Q: The target is a DUF4174 domain-containing protein from Acetobacteraceae, possibly a single domain of it: MALGLMTLMGATQSPSRLVIVVGQPNDPRVIQQHATLDQDAAALRERDVVVRGMTPEAAQHEWPDPGDKPEVIFEVLLIGKDGGVKLRRTTPVASSEITRLIDTMPMRQREMK

The starting binder is an antibody Fv, numbered sequentially along each chain: VH: QVQLLQSGAELVRPGASVTLSCKASGYSFTFSTMHWVKQTPVRGLDWIGAFLLITDFIASNQKVKGRAILTADKSSSTAYMELRSLTSEDSAVYYCTRQKLSGLMDVWGTGTTVTVSS VL: DVLMTQTPLSLPVSLGGQASISCRSSQSLVADDGSNALEWYLQKPGQSPKLLIYKASNRFSGVPDRFSGSGSGTDFTLKISRVETEDLGVYYCFQRLEYPRTFGGGTKLEIK

How does it sit?

A: All structures and binding effects here are computed, not measured. Heavy-chain Phe31 rests against target Met54 and Glu62. In CDR-H2, Ile54, Thr55 and Phe57 cover target Leu18, Val50, Arg52 and the Gln13–Pro15 loop. In CDR-H3, Leu101 meets target Leu18 and Ile79, and Ser102 meets Pro64. Light-chain Asp32 and Asp33 flank target Lys86, while Tyr99 touches target Pro15.

Q: What happens to binding with heavy-chain F31M/I54W and light-chain Y99W?

A: It probably deteriorates sharply, so the starting design stays. No reliable placement emerges for this variant. Heavy-chain Ile54 normally fits against target Leu18 and Arg52, where tryptophan may be too bulky, but the simultaneous changes in CDR-H1 and CDR-L3 prevent assigning blame.

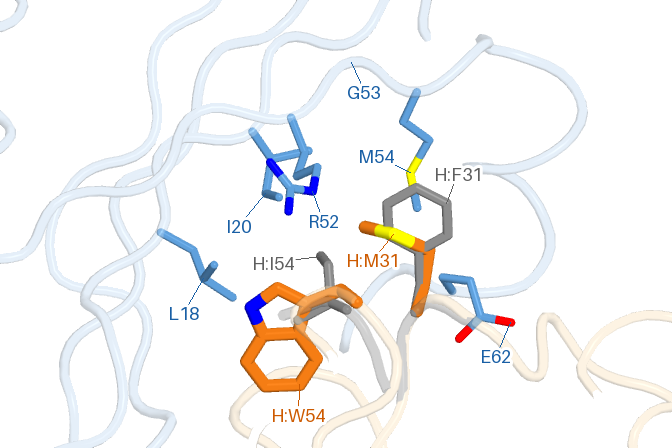
Heavy-chain I54W and F31M overlaid on the earlier pose near target Leu18, Arg52 and Met54, with old side chains gray, new ones orange and target residues blue. These views use one predicted model apiece and draw its polar contacts as dashes; the description keeps to bonds found in a majority of the models.

Q: Is light-chain D33E likely to be harmful?

A: No, likely beneficial, and it becomes the best design so far. This CDR-L1 residue keeps its salt bridge to target Lys86 and now also lies against that lysine as the pose shifts. The extra methylene may improve the fit enough to offset the nearby negative charge of target Asp82.

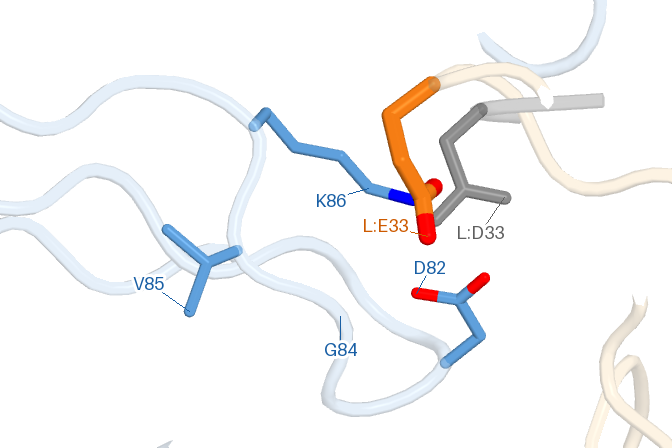
Light-chain D33E with target Asp82 and Lys86.

Q: Tell me if light-chain A31Y compromises binding.

A: Yes, severely, by the prediction, so it is dropped. In CDR-L1, alanine only grazes target Asp82 and Lys86, whereas tyrosine presses against Asp82. The binder shifts and gains polar contacts elsewhere, so the contacts alone don't explain the loss.

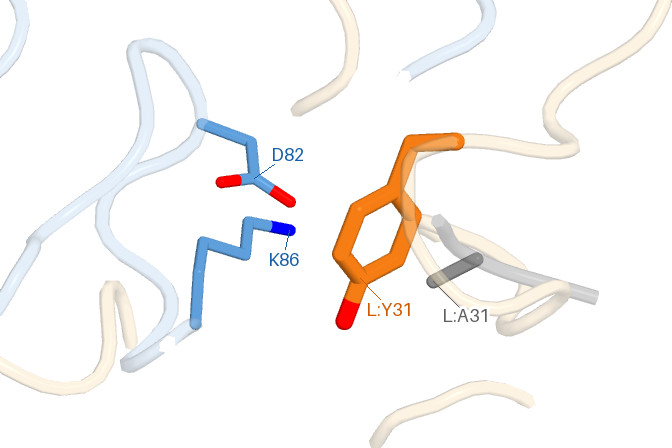
Light-chain A31Y with target Asp82 and Lys86.

Q: If we swap in heavy-chain F31M alone, does the binder hold on any differently?

A: Not really; predicted binding is about the same, and Phe31 stays. Either side chain rests on target Met54, suggesting that this CDR-H1 contact needs a hydrophobic partner but not necessarily a ring.

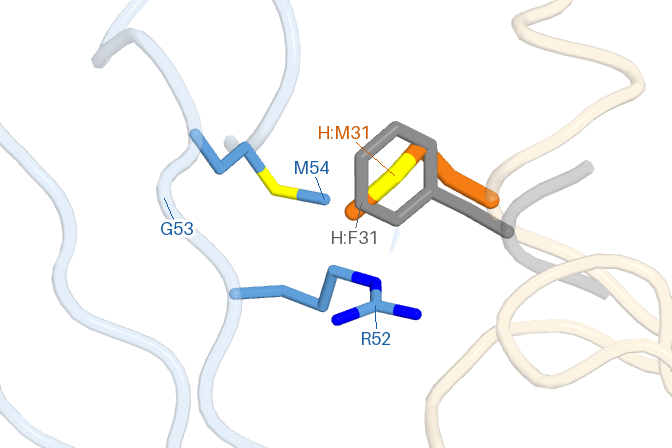
Heavy-chain F31M with target Arg52, Gly53 and Met54.

Q: What happens with heavy-chain G103V and light-chain D32E/Y54N?

A: Binding probably deteriorates, and none is kept. Heavy-chain Val103 reaches target Pro64, where glycine only brushed Gly83. Light-chain Glu32 gains a salt bridge to target Lys86 but loses aspartate's hydrogen bond to the Met107 backbone. In the light-chain framework, Asn54 gives up tyrosine's contact with target Pro66. The losses may outweigh the gains, though no mutation is isolated.

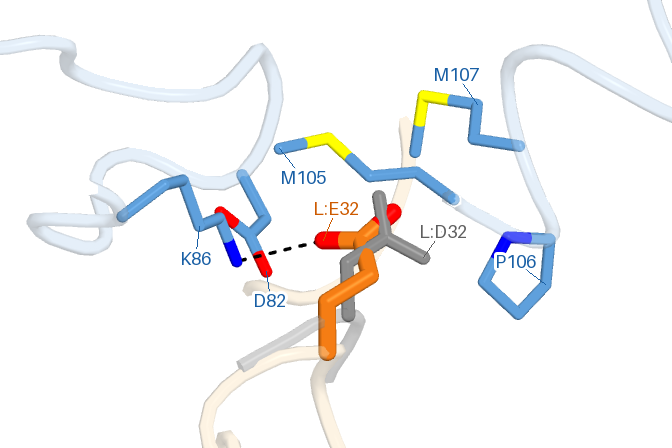
Light-chain D32E with target Lys86, Met105, Pro106 and Met107.

Q: Is heavy-chain K100G likely to hurt?

A: No, it likely helps greatly, giving a new best design so far. The CDR-H3 lysine lies against target Glu62, which glycine scarcely reaches. As the binder resettles, heavy-chain Leu101 contacts Glu62 and light-chain Arg101 hydrogen-bonds to the target Asp82 backbone, although light-chain Asp32 leaves Lys86. Removing the side chain plausibly lets the loop seat better.

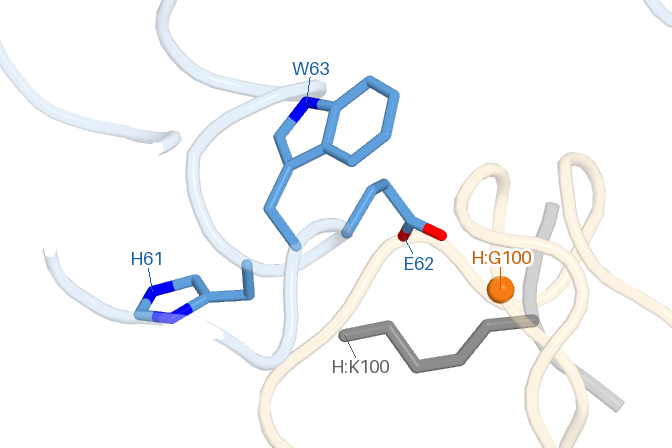
Heavy-chain K100G with target His61, Glu62 and Trp63.

Q: Tell me whether heavy-chain L101K compromises binding.

A: Yes, predicted binding is badly compromised, and leucine stays. It nestles against target Met54, Glu62 and Ile79, with a backbone hydrogen bond to Glu62. The lysine variant has no trustworthy pose, probably because burying a charge in this largely hydrophobic patch is costly.

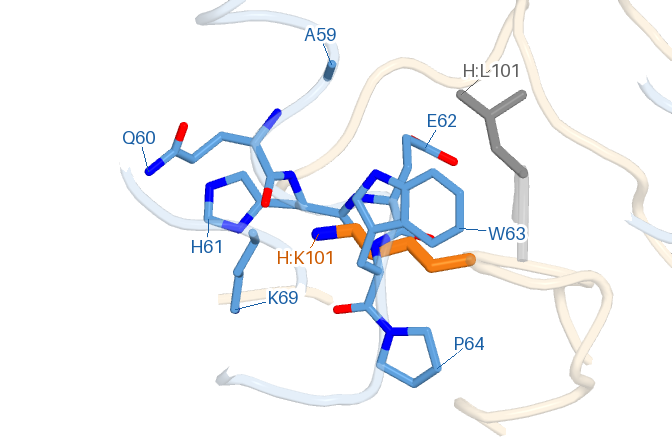
Heavy-chain L101K overlaid on the earlier pose near target Glu62, Trp63 and Pro64.

Q: With heavy-chain S28D/F31M/L101I, does the binder hold on differently?

A: Yes, it is predicted to hold on better, and all three enter the best design so far. In CDR-H1, Asp28 loses serine's hydrogen bond to the target Ala58 backbone, while Met31 extends beyond Met54 to Ile20 and Arg52. Ile101 retains leucine's contacts and adds target Trp63 and Leu77. Heavy-chain Ser102 and Leu104 and light-chain Ser61 also gain contacts along the target's Glu62–Pro64 loop. Fuller hydrophobic packing may explain the gain, but no single mutation can take the credit.

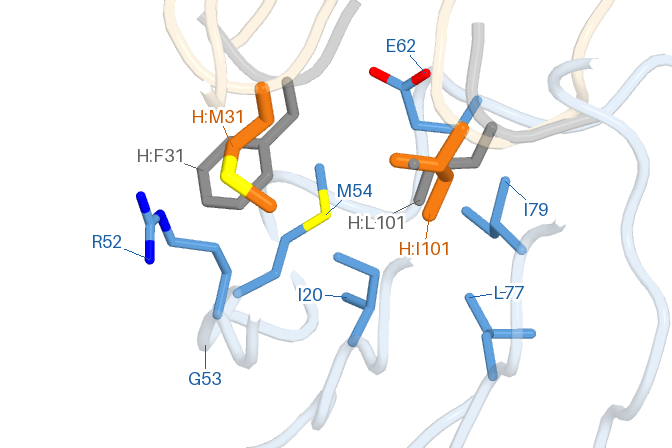
Heavy-chain L101I and F31M with target Ile20, Met54, Leu77 and Ile79.

Q: What does heavy-chain D56E do to binding?

A: It probably stays level, so aspartate remains. Despite sitting in CDR-H2, neither acid makes lasting contact with the target, so the extra length presumably has nothing to act on.

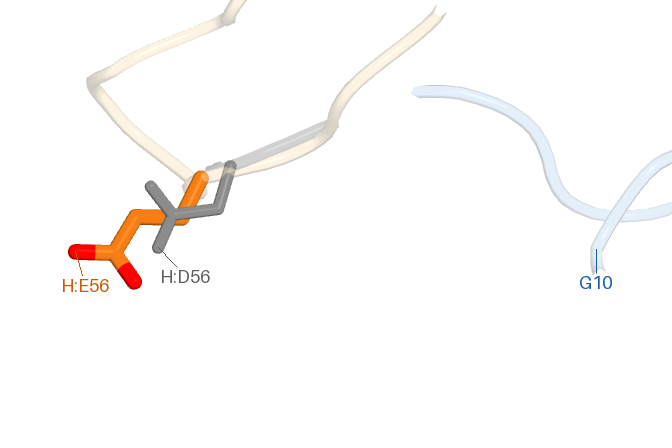
Heavy-chain D56E with target Gly10.

Q: Is heavy-chain R98S likely to be harmful?

A: Yes, likely very harmful, and it is discarded. At the base of CDR-H3, arginine forms a salt bridge with target Glu62 and hydrogen-bonds to the His61 backbone. Serine lacks both the charge and the reach, which may be why no dependable complex is predicted.

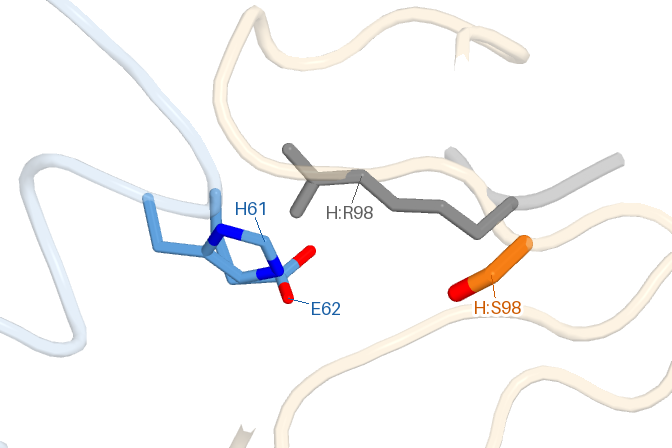
Heavy-chain R98S with target His61 and Glu62.

Q: Tell me if heavy-chain F51Y/S102Y with light-chain Y54R compromises binding.

A: Yes, predicted binding weakens, and the set is dropped. Heavy-chain residue 51 stays clear of the target, and light-chain Arg54 loses a faint touch on Pro64. Heavy-chain Tyr102 spreads over target Glu62, Trp63, Pro64 and Leu77 and hydrogen-bonds to Glu75, but serine's bond to the Glu62 backbone goes. Heavy-chain Ile101 also loses target Trp63 and Ile79, and light-chain Ser61 its bond to Pro64. The new ring may crowd its neighbours, though it isn't tested alone.

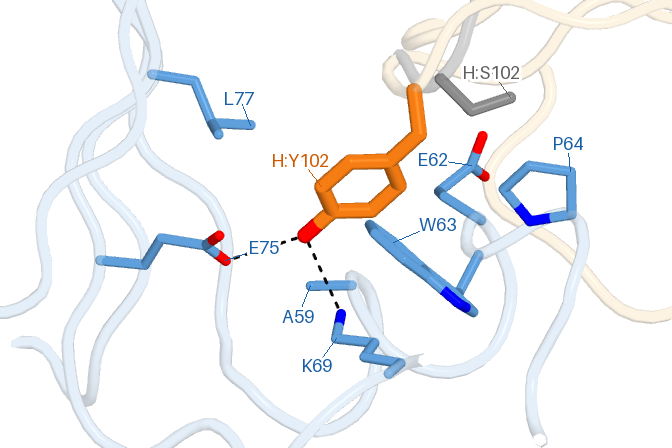
Heavy-chain S102Y with target Glu62, Trp63, Pro64, Glu75 and Leu77.

Q: If we swap in light-chain Y54F, does the hold change?

A: Not really; the prediction is much as before, and tyrosine stays. This framework residue now only skims target Pro64, and phenylalanine makes no persistent contact, so the hydroxyl seems to contribute little.

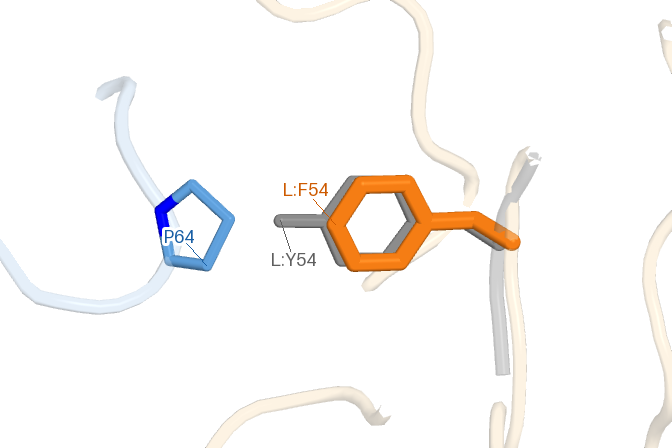
Light-chain Y54F with target Pro64.

Q: What happens when the binder carries heavy-chain G100H?

A: Binding probably deteriorates, so glycine stays. Histidine makes more contact, hydrogen-bonding to the target Glu62 backbone and touching Pro64. But the pose moves: heavy-chain Met31 loses target Ile20 and Arg52, and Ile101 trades Trp63 for Ile20. As with lysine, bulk here seems to hinder the seating of other residues.

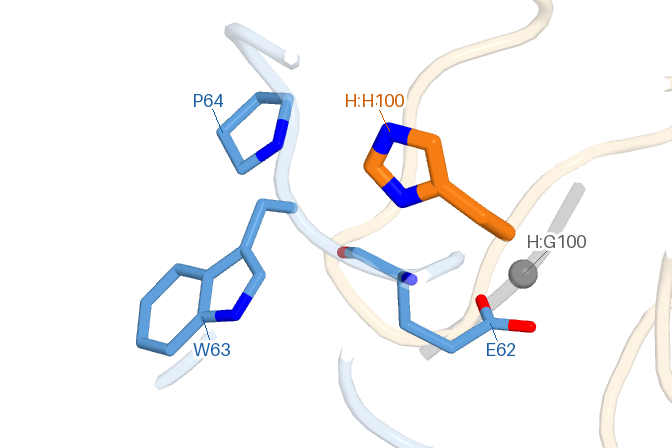
Heavy-chain G100H with target Glu62, Trp63 and Pro64.

Q: Is heavy-chain F57Y likely to do harm?

A: No, it is likely neutral, and isn't adopted. Both CDR-H2 rings lie along target Gln13, Ser14 and Pro15, suggesting that the flat surface matters and the hydroxyl adds little.

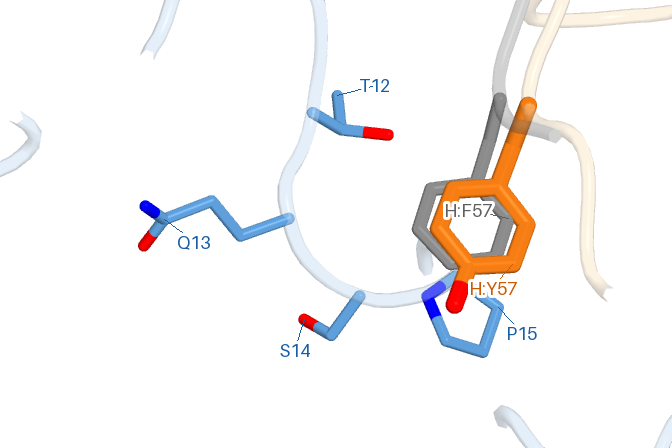
Heavy-chain F57Y with target Gln13, Ser14 and Pro15.

Q: Tell me if heavy-chain G103F compromises binding.

A: Yes, it is predicted to weaken it greatly, so glycine remains. The ring presses on target Gly83, which glycine merely brushes. The binder shifts, with heavy-chain Met31 losing target Ile20 and Ile101 losing Trp63 and Leu77. CDR-H3 appears short of room here, consistent with the earlier design containing G103V.

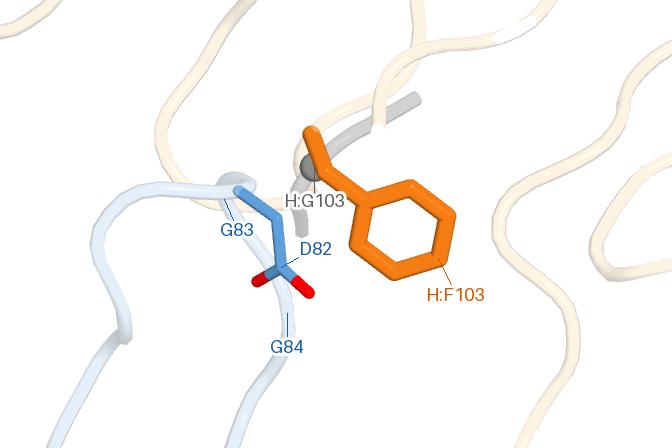
Heavy-chain G103F with target Asp82, Gly83 and Gly84.

Q: If we swap in heavy-chain Y27D, does the binder hold on any differently?

A: Yes, it is predicted to lose much of its hold, and tyrosine stays. The variant has no reliable placement, which tyrosine's light touch on target His61 and Glu62 hardly explains. The ring may support CDR-H1's shape, or aspartate may repel Glu62.

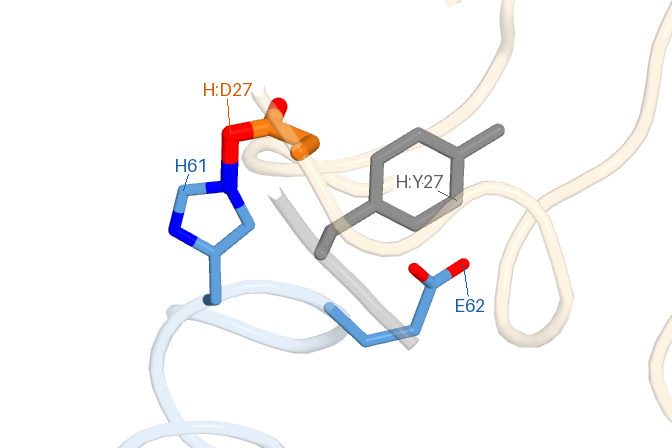
Heavy-chain Y27D with target His61 and Glu62.

Q: What happens to binding with light-chain S61R?

A: It probably stays level, so serine is retained. In CDR-L2, serine hydrogen-bonds to the target Pro64 backbone. Arginine bonds to the Trp63 backbone instead and lies against Pro64 and Pro66, apparently an even trade.

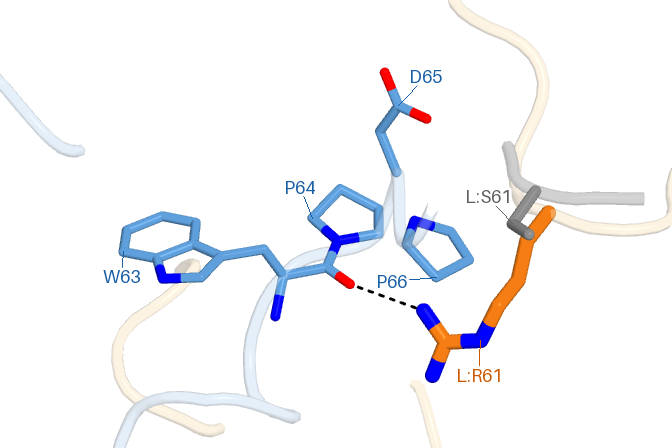
Light-chain S61R with target Trp63, Pro64 and Pro66.

Q: Which design is best overall?

A: The one with heavy-chain S28D/F31M/K100G/L101I and light-chain D33E. It is predicted to bind far better than the start, with a confidently modelled interface.

Its sequence is: VH: QVQLLQSGAELVRPGASVTLSCKASGYDFTMSTMHWVKQTPVRGLDWIGAFLLITDFIASNQKVKGRAILTADKSSSTAYMELRSLTSEDSAVYYCTRQGISGLMDVWGTGTTVTVSS VL: DVLMTQTPLSLPVSLGGQASISCRSSQSLVADEGSNALEWYLQKPGQSPKLLIYKASNRFSGVPDRFSGSGSGTDFTLKISRVETEDLGVYYCFQRLEYPRTFGGGTKLEIK

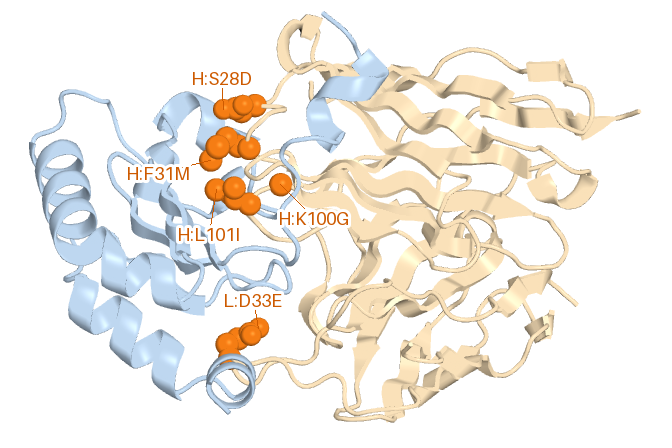
The whole final complex, with the target pale blue, the binder pale orange and side chains that differ from the start as orange spheres.

Q: What does this target want from a binder?

A: The predictions favor hydrophobic side chains at heavy-chain 31 and 101, here methionine and isoleucine, covering target Ile20, Met54, Trp63, Leu77 and Ile79. They favor heavy-chain Arg98 paired with target Glu62, and a compact CDR-H3, with glycine at 100 and 103 and Ser102 bonding to the target backbone. In CDR-H2, Ile54 remains against target Leu18 and Arg52, and either phenylalanine or tyrosine at 57 suits Pro15. On the light chain, they favor Glu33 at target Lys86, while Asp32 bonds to the target backbone at Met107, and Arg96 and Arg101 do so at Asp82.

They disfavor lysine at heavy-chain 101, replacing heavy-chain Arg98 with serine or Tyr27 with aspartate, and bulk at heavy-chain 100 and 103 or light-chain 31. A larger side chain's new contacts are often a poor bargain when they unseat the hydrophobic packing already in place.